# Side-chain swaps in a minibinder against a clostridial DUF2442 protein

A protein surface that mixes oily and charged side chains poses a double problem: a binder must shield the oily groups from water without burying charges that have no partner. The target here, a DUF2442 domain-containing protein from Clostridia, offers such a mixture.

Target sequence: MEYYPEVVQVIPTEDYKVYIYFDDGSIKLFDASSLLEKGEFQRLKDKKFFMERCTVLNGTLAWDVSGNYDETTCLDLDPIVLYETCPEVQEPTWLFEKIENEFRQKINKEGAI

Starting binder, 81 residues: QNPYEANLSPEAKAILSRLTAAVRRGEKLSDYVDELVEVLKQMSPEQMINALRVLLEENRGYPFRLLDISRFFHEAYDRAQ

The predicted pose of the binder on its target:
């Protein structure tokens, strides 16, 4: 019996890495910089597109080309390849902390004076 | 239940629930900014932090958009001032 990996969450970073959460609870780290010179994936050179359109479509890591979550036109990757080749990592707890701390600092600036 | 909801009003909880549903449907969060602004005006700083925590925790496991949630909260806070 083979496990068929399904991606349930992705978190891109500005250095072209993507944390990939699989439905078995594992987290893998994908280095998307290898895609930047490859065909339709050259659109990822636009860092705004890379960060803002990164999502889950077709049960895997994808970028939403249409802006409408259209699974037929997105740029997607084979989840089996991602699962088998990407190194496993721990959850990036820094993201939640980063978001909370940035907002707290904004509030404290206005409340300090 | 979510521990960060302890001091949030029923109105704040209702807005956060609707925002959670909107995120899950892939809707533009900008369509909800006026509603969030109005409830933020009634919150203490601690309550505002807890509201953000609720939204982040309720949206764990959805592909995308924690950074979009952050930008949305910053915009709404700026307008609430």

All structures are modelled, and every effect on binding is a judgement computed from the predicted interface, with nothing measured. Each variant is built on, and compared with, the best design so far, called the working design. Residues numbered from 45 to 78 below are the binder's; all others are the target's.

## I49→L and H74→W

I49 lies in the binder's helix 3 and H74 in helix 4. Neither has assignable contacts, because the starting binder cannot be placed reliably on the target.

Predicted affinity is essentially unchanged. The placement remains uncertain, and neither swap is kept.

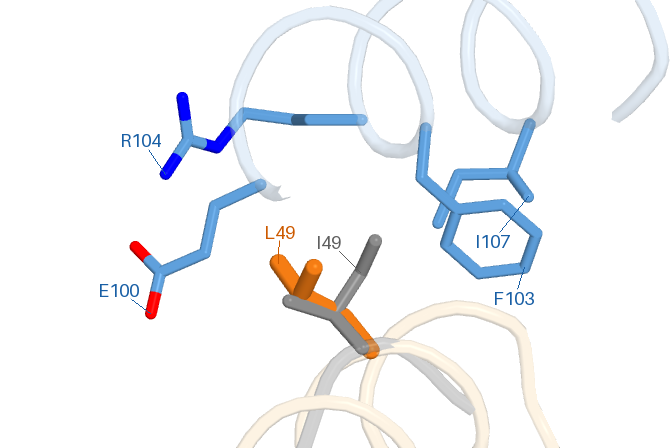
I49→L is shown near target E100, F103, R104 and I107, with the old side chain gray, the new one orange and target residues blue. Here and below, any dashes link polar atoms that lie close in one sampled model; only those that persist from model to model count as bonds in the text.

## P63→S, L66→A and H74→W

P63 sits in the loop before helix 4, while L66 and H74 lie within that helix, all still without known partners.

Predicted binding is much stronger, and this becomes the working design. S63 hydrogen-bonds to target E91 and touches F96, A66 meets L95, and both form backbone hydrogen bonds with Q9. W74 rests against E102, F103 and K106. Since tryptophan did not help alongside I49→L, the smaller residues at 63 and 66 plausibly matter more, perhaps by letting the backbone approach Q9.

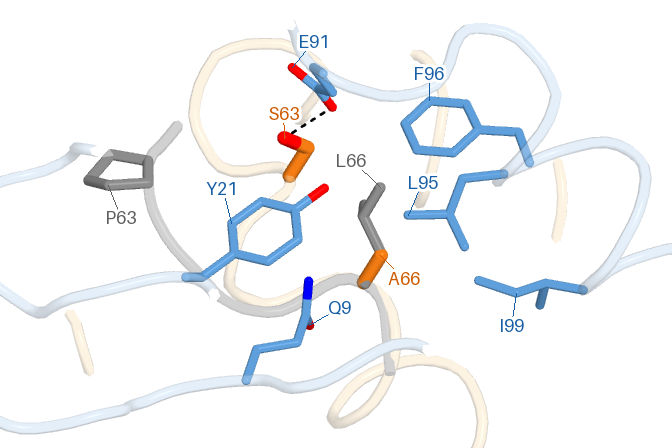
P63→S and L66→A are shown with target Q9, E91, L95 and F96.

## L56→F, R60→K and S63→K

L56 in helix 3 touches target F96 and I99. In the loop, R60 leans on F96 and S63 bonds to Q9 and E91.

Predicted affinity decreases sharply, and no reliable placement remains. Lysine may be too long to reproduce serine's bond to E91, and phenylalanine may crowd F96.

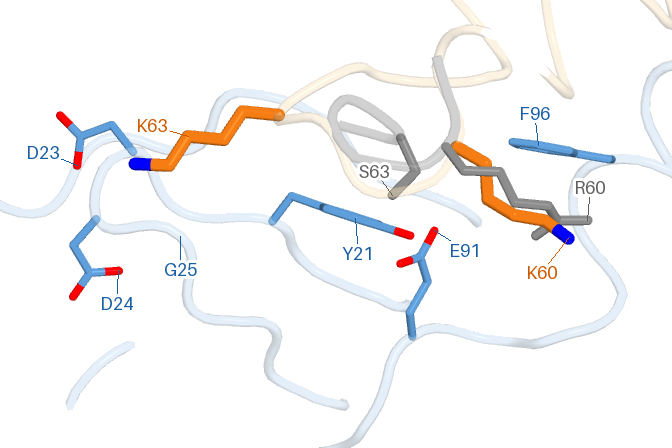
S63→K and R60→K are shown near target Y21, E91 and F96.

## I49→K, L56→H and F64→M

I49 lies against target E100 and R104, L56 against F96 and I99, and the loop's F64 against V8 and Y21.

The modelled complex becomes uncertain, with far weaker predicted binding. Lysine could repel R104, histidine brings polarity to an oily patch, and methionine removes a ring beside Y21; any could contribute.

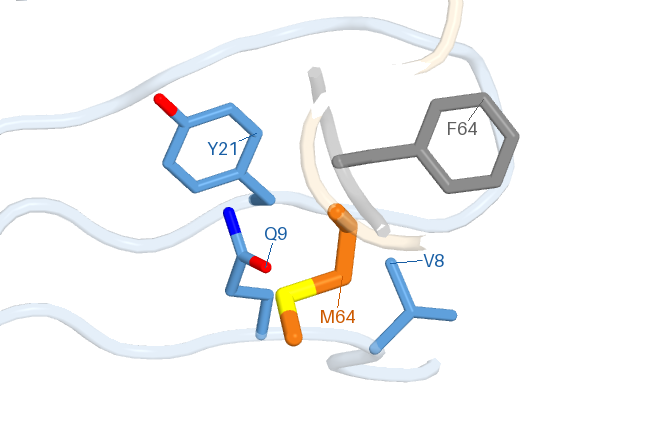
F64→M is shown with target V8, Q9 and Y21.

## S63→N and D78→S

S63 bonds to target Q9 and E91. D78, in helix 4, forms a salt bridge with K106 but sits near the like-charged E110.

Predicted affinity decreases steeply. Neither new residue keeps a consistent partner. Although R53 gains F96, M48 loses I107 and F64 loses V8 and Y21. Giving up polar anchors at both ends of the interface probably outweighs any relief from repulsion.

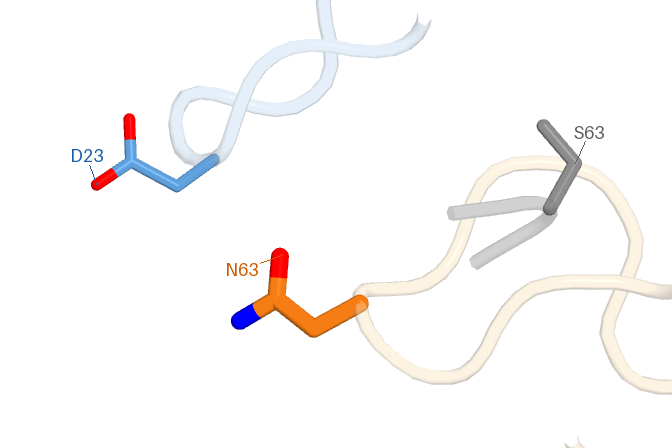
S63→N is shown near target D23.

## L52→D, F64→L and L67→F

L52 in helix 3 touches target F103, and F64 touches V8 and Y21. L67 in helix 4 meets Q9 and I99, with a backbone hydrogen bond to Q9.

Predicted binding is much weaker, and the binder has no dependable position. Burying aspartate's charge against F103 is a likely cost, though the other swaps may add to it.

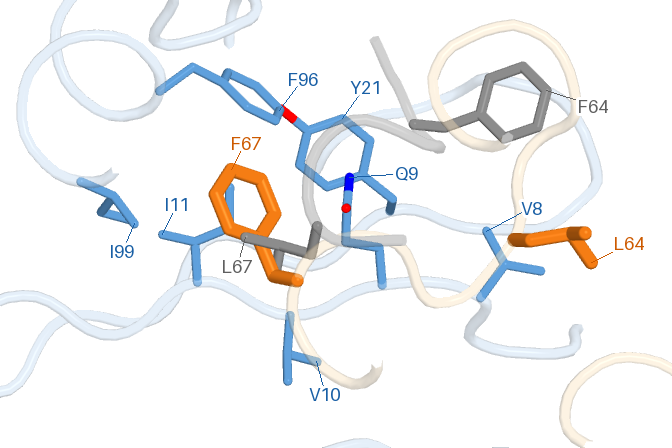
L67→F and F64→L are shown with target V8, Q9, Y21 and I99.

## R53→G, R60→T and F64→N

R53 in helix 3 forms a salt bridge with target E100, R60 touches F96, and F64 covers V8 and Y21.

The result is a large decrease in predicted affinity. G53 only grazes E100, while T60 retains F96. N64 instead meets I27 and E91 and hydrogen-bonds to the G25 backbone. A66 gains F96 and Y77 bonds to E110, but I49 loses E100, E57 loses F96, and S63 loses Q9. The new contacts apparently cannot replace the salt bridge and the loop's former seating.

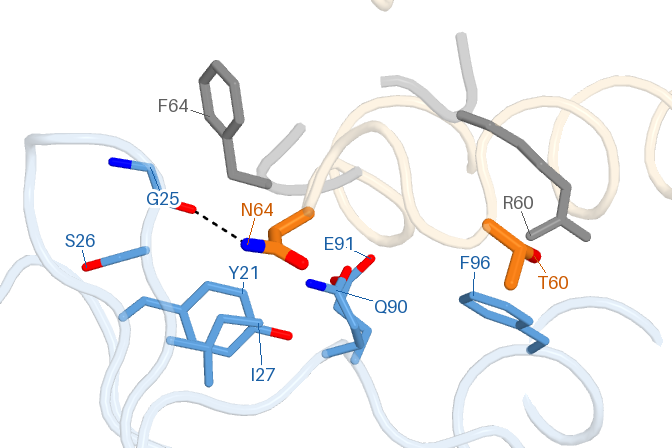
F64→N and R60→T are shown with target Y21, G25, I27, E91 and F96.

## M48→F, F64→Q and W74→D

M48 in helix 3 touches target I107, F64 touches V8 and Y21, and W74 spans E102, F103 and K106.

Predicted binding is far weaker, with no trustworthy arrangement of the chains. Replacing the rings at 64 and 74 with polar groups may leave Y21 and F103 poorly covered.

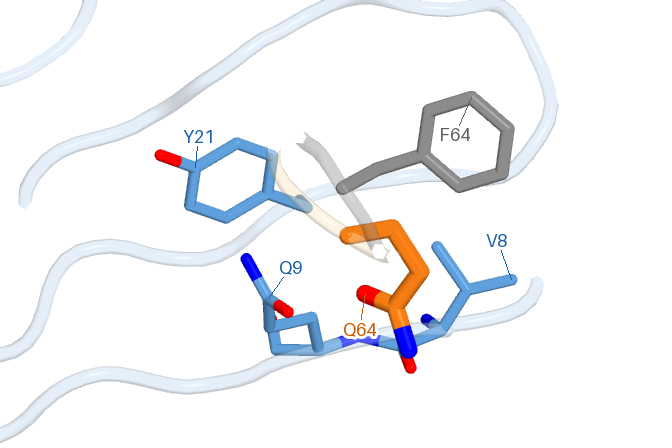
F64→Q is shown with target V8, Q9 and Y21.

## L56→M, L67→F and F73→M

L56 contacts target F96 and I99, L67 contacts Q9 and I99, and F73 in helix 4 contacts F103.

Predicted affinity decreases greatly, and the docking becomes uncertain. All the replacements are hydrophobic, which suggests that shape matters as well as oiliness.

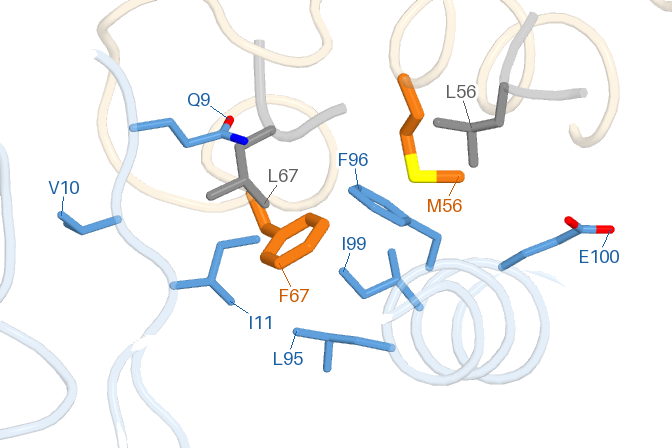
L67→F and L56→M are shown with target Q9, I11, F96 and I99.

## I49→L, F64→H and W74→H

I49 meets target E100 and R104, F64 meets V8 and Y21, and W74 meets E102, F103 and K106.

Predicted affinity increases, making this the working design. L49 keeps the same partners, H64 retains Y21, and the restored H74 retains F103 and K106. R53 now also lies against E100, A66 gains F96 and L67 gains I11, while E57 loses F96. Histidine may preserve flat ring contacts while better suiting polar surroundings, but no swap can be credited alone. Tryptophan at 74 is evidently dispensable.

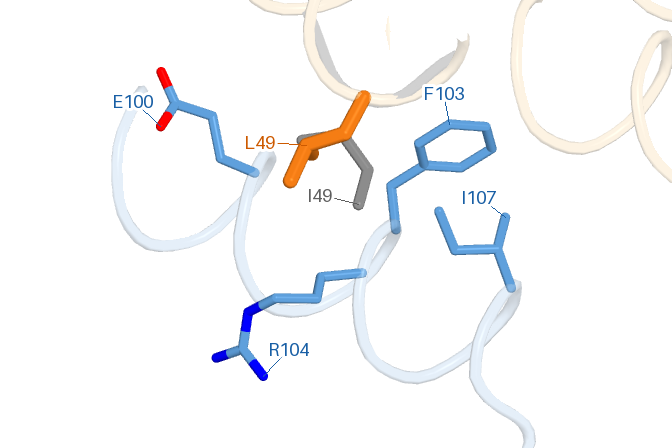
I49→L is shown with target E100, F103, R104 and I107.

## S63→F and D78→E

S63 hydrogen-bonds to target Q9 and E91, and D78 pairs with K106.

Much weaker binding is predicted, without a settled placement. Glutamate preserves the charge, so the likelier cause is phenylalanine, which is bulky and lacks serine's hydroxyl.

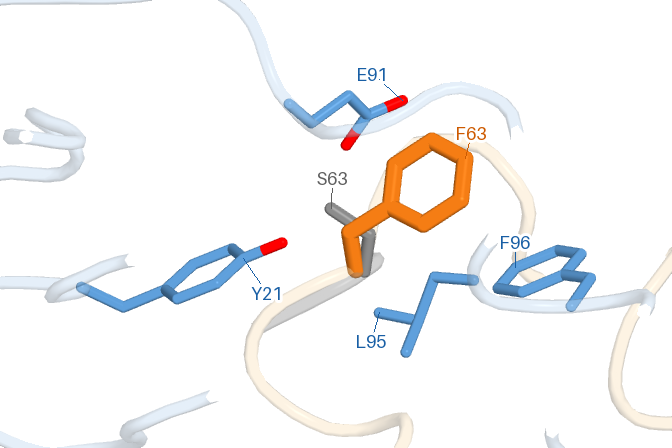
S63→F is shown with target Y21, E91, L95 and F96.

## L52→A and A66→S

L52 rests on target F103. A66 sits against L95 and F96, its backbone bonded to Q9.

Predicted affinity decreases markedly, and the binder's position is again unclear. Alanine may leave a gap over F103, while serine brings a hydroxyl into an oily niche.

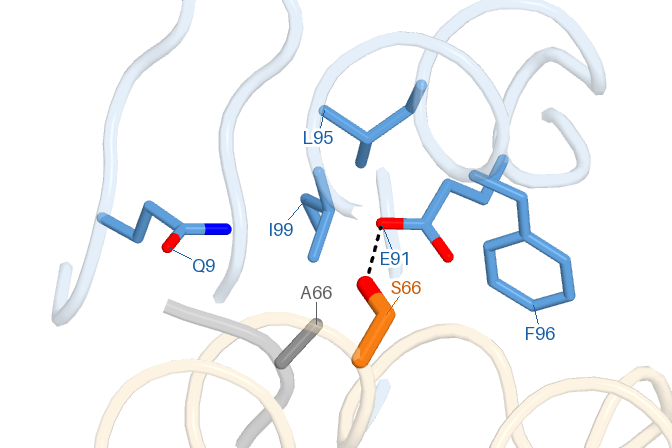
A66→S is shown with target Q9, L95 and F96.

## S63→P, L67→E and Y77→F

S63 bonds to target Q9 and E91, L67 meets Q9 and I11, and Y77 in helix 4 covers F103, K106 and I107.

Predicted binding is far weaker. P63 only brushes L95, E67 only brushes L95 and I99, and A66 loses its bond to Q9. F77 keeps tyrosine's partners and adds E110, so the damage probably arises around the loop.

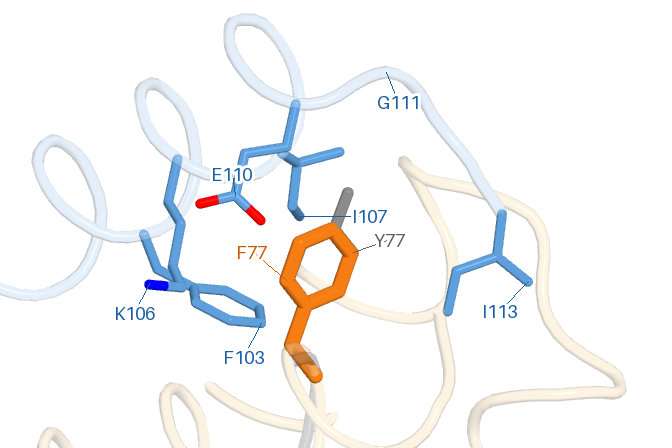
Y77→F is shown with target F103, K106, I107 and E110.

## M48→I, S70→L and D78→Q

M48 touches target F103 and I107, S70 in helix 4 touches I99, and D78 pairs with K106.

A large decrease in predicted affinity follows, leaving no credible placement. Leucine may be too big beside I99, and neutral glutamine cannot form the salt bridge.

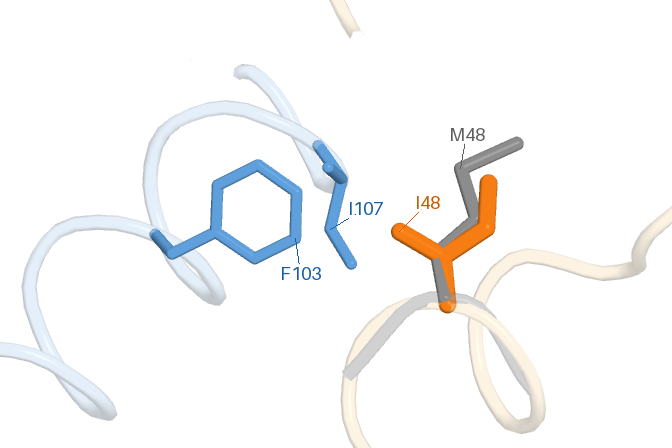
M48→I is shown with target F103 and I107.

## L56→I and Y77→F

L56 lies against target F96, and Y77 against F103, K106 and I107.

Predicted binding is stronger, and both swaps enter the working design. I56 keeps F96, while F77 keeps its partners and reaches E110. S63 gains a hydrogen bond to Y21, although L49 loses E100 and R60 loses F96. These conservative swaps may refine the fit, but their separate effects are unknown.

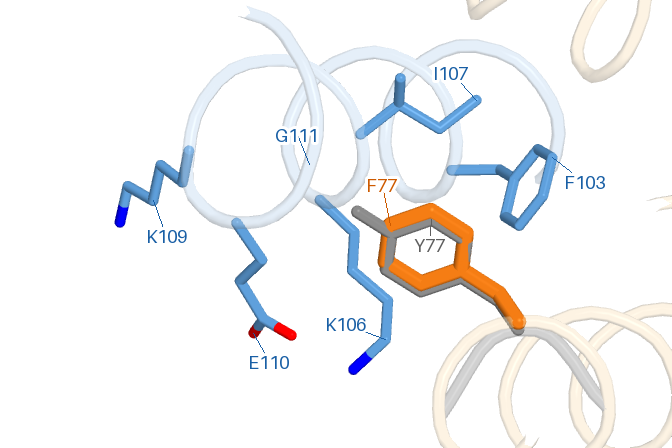
Y77→F is shown with target F103, K106, I107 and E110.

## R53→Q, I69→M and F73→L

R53 lies against target E100 and forms a salt bridge with it. In helix 4, I69 only skims F96 and F73 touches F103.

Predicted affinity decreases sharply, and the complex is no longer well defined. Losing the charge pair, the ring beside F103, or both could explain this.

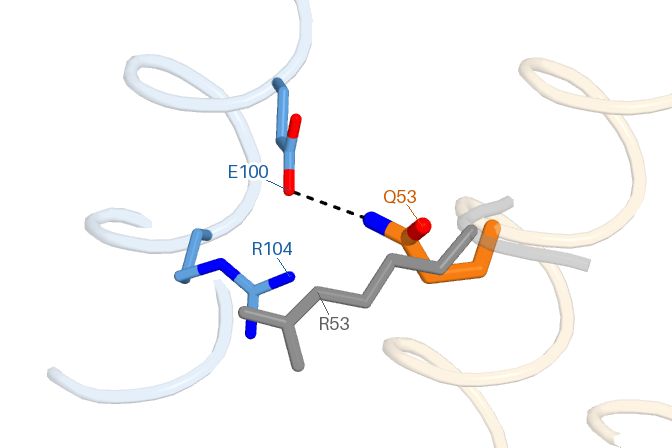
R53→Q is shown with target E100 and R104.

## What the target asks of a binder

The best design carries I49→L, L56→I, P63→S, F64→H, L66→A and Y77→F. Its interface is modelled with confidence, and its predicted binding is far stronger than that of the start.

Final binder: QNPYEANLSPEAKAILSRLTAAVRRGEKLSDYVDELVEVLKQMSPEQMLNALRVLIEENRGYSHRALDISRFFHEAFDRAQ

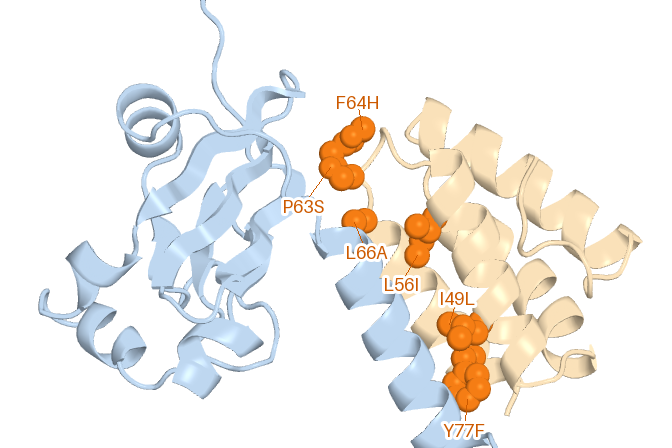
The final complex shows the target in pale blue, the binder in pale orange and the changed side chains as orange spheres.

The predictions favor hydrophobic cover along the target's helix: binder L52, F73 and F77 around F103, I56 on F96, and P45 and F77 on I107, with L49 beside R104 and H74 against F103 and K106. They favor small residues at close approaches: S63 bonding to Y21 and E91, A66 against L95 and F96, and S70 beside I99. The backbone at 63, 66 and 67 bonds to target Q9, while L67 covers I11 and a ring at 64 meets Y21. Binder R53 and D78 supply opposite charges for target E100 and K106.

Because swaps always came in groups, the cautions are inferences. The predictions disfavor replacing serine at 63, adding polarity at 52, 66 or 67, enlarging 67 or 70, giving up the rings at 64 and 73, and neutralizing either salt bridge.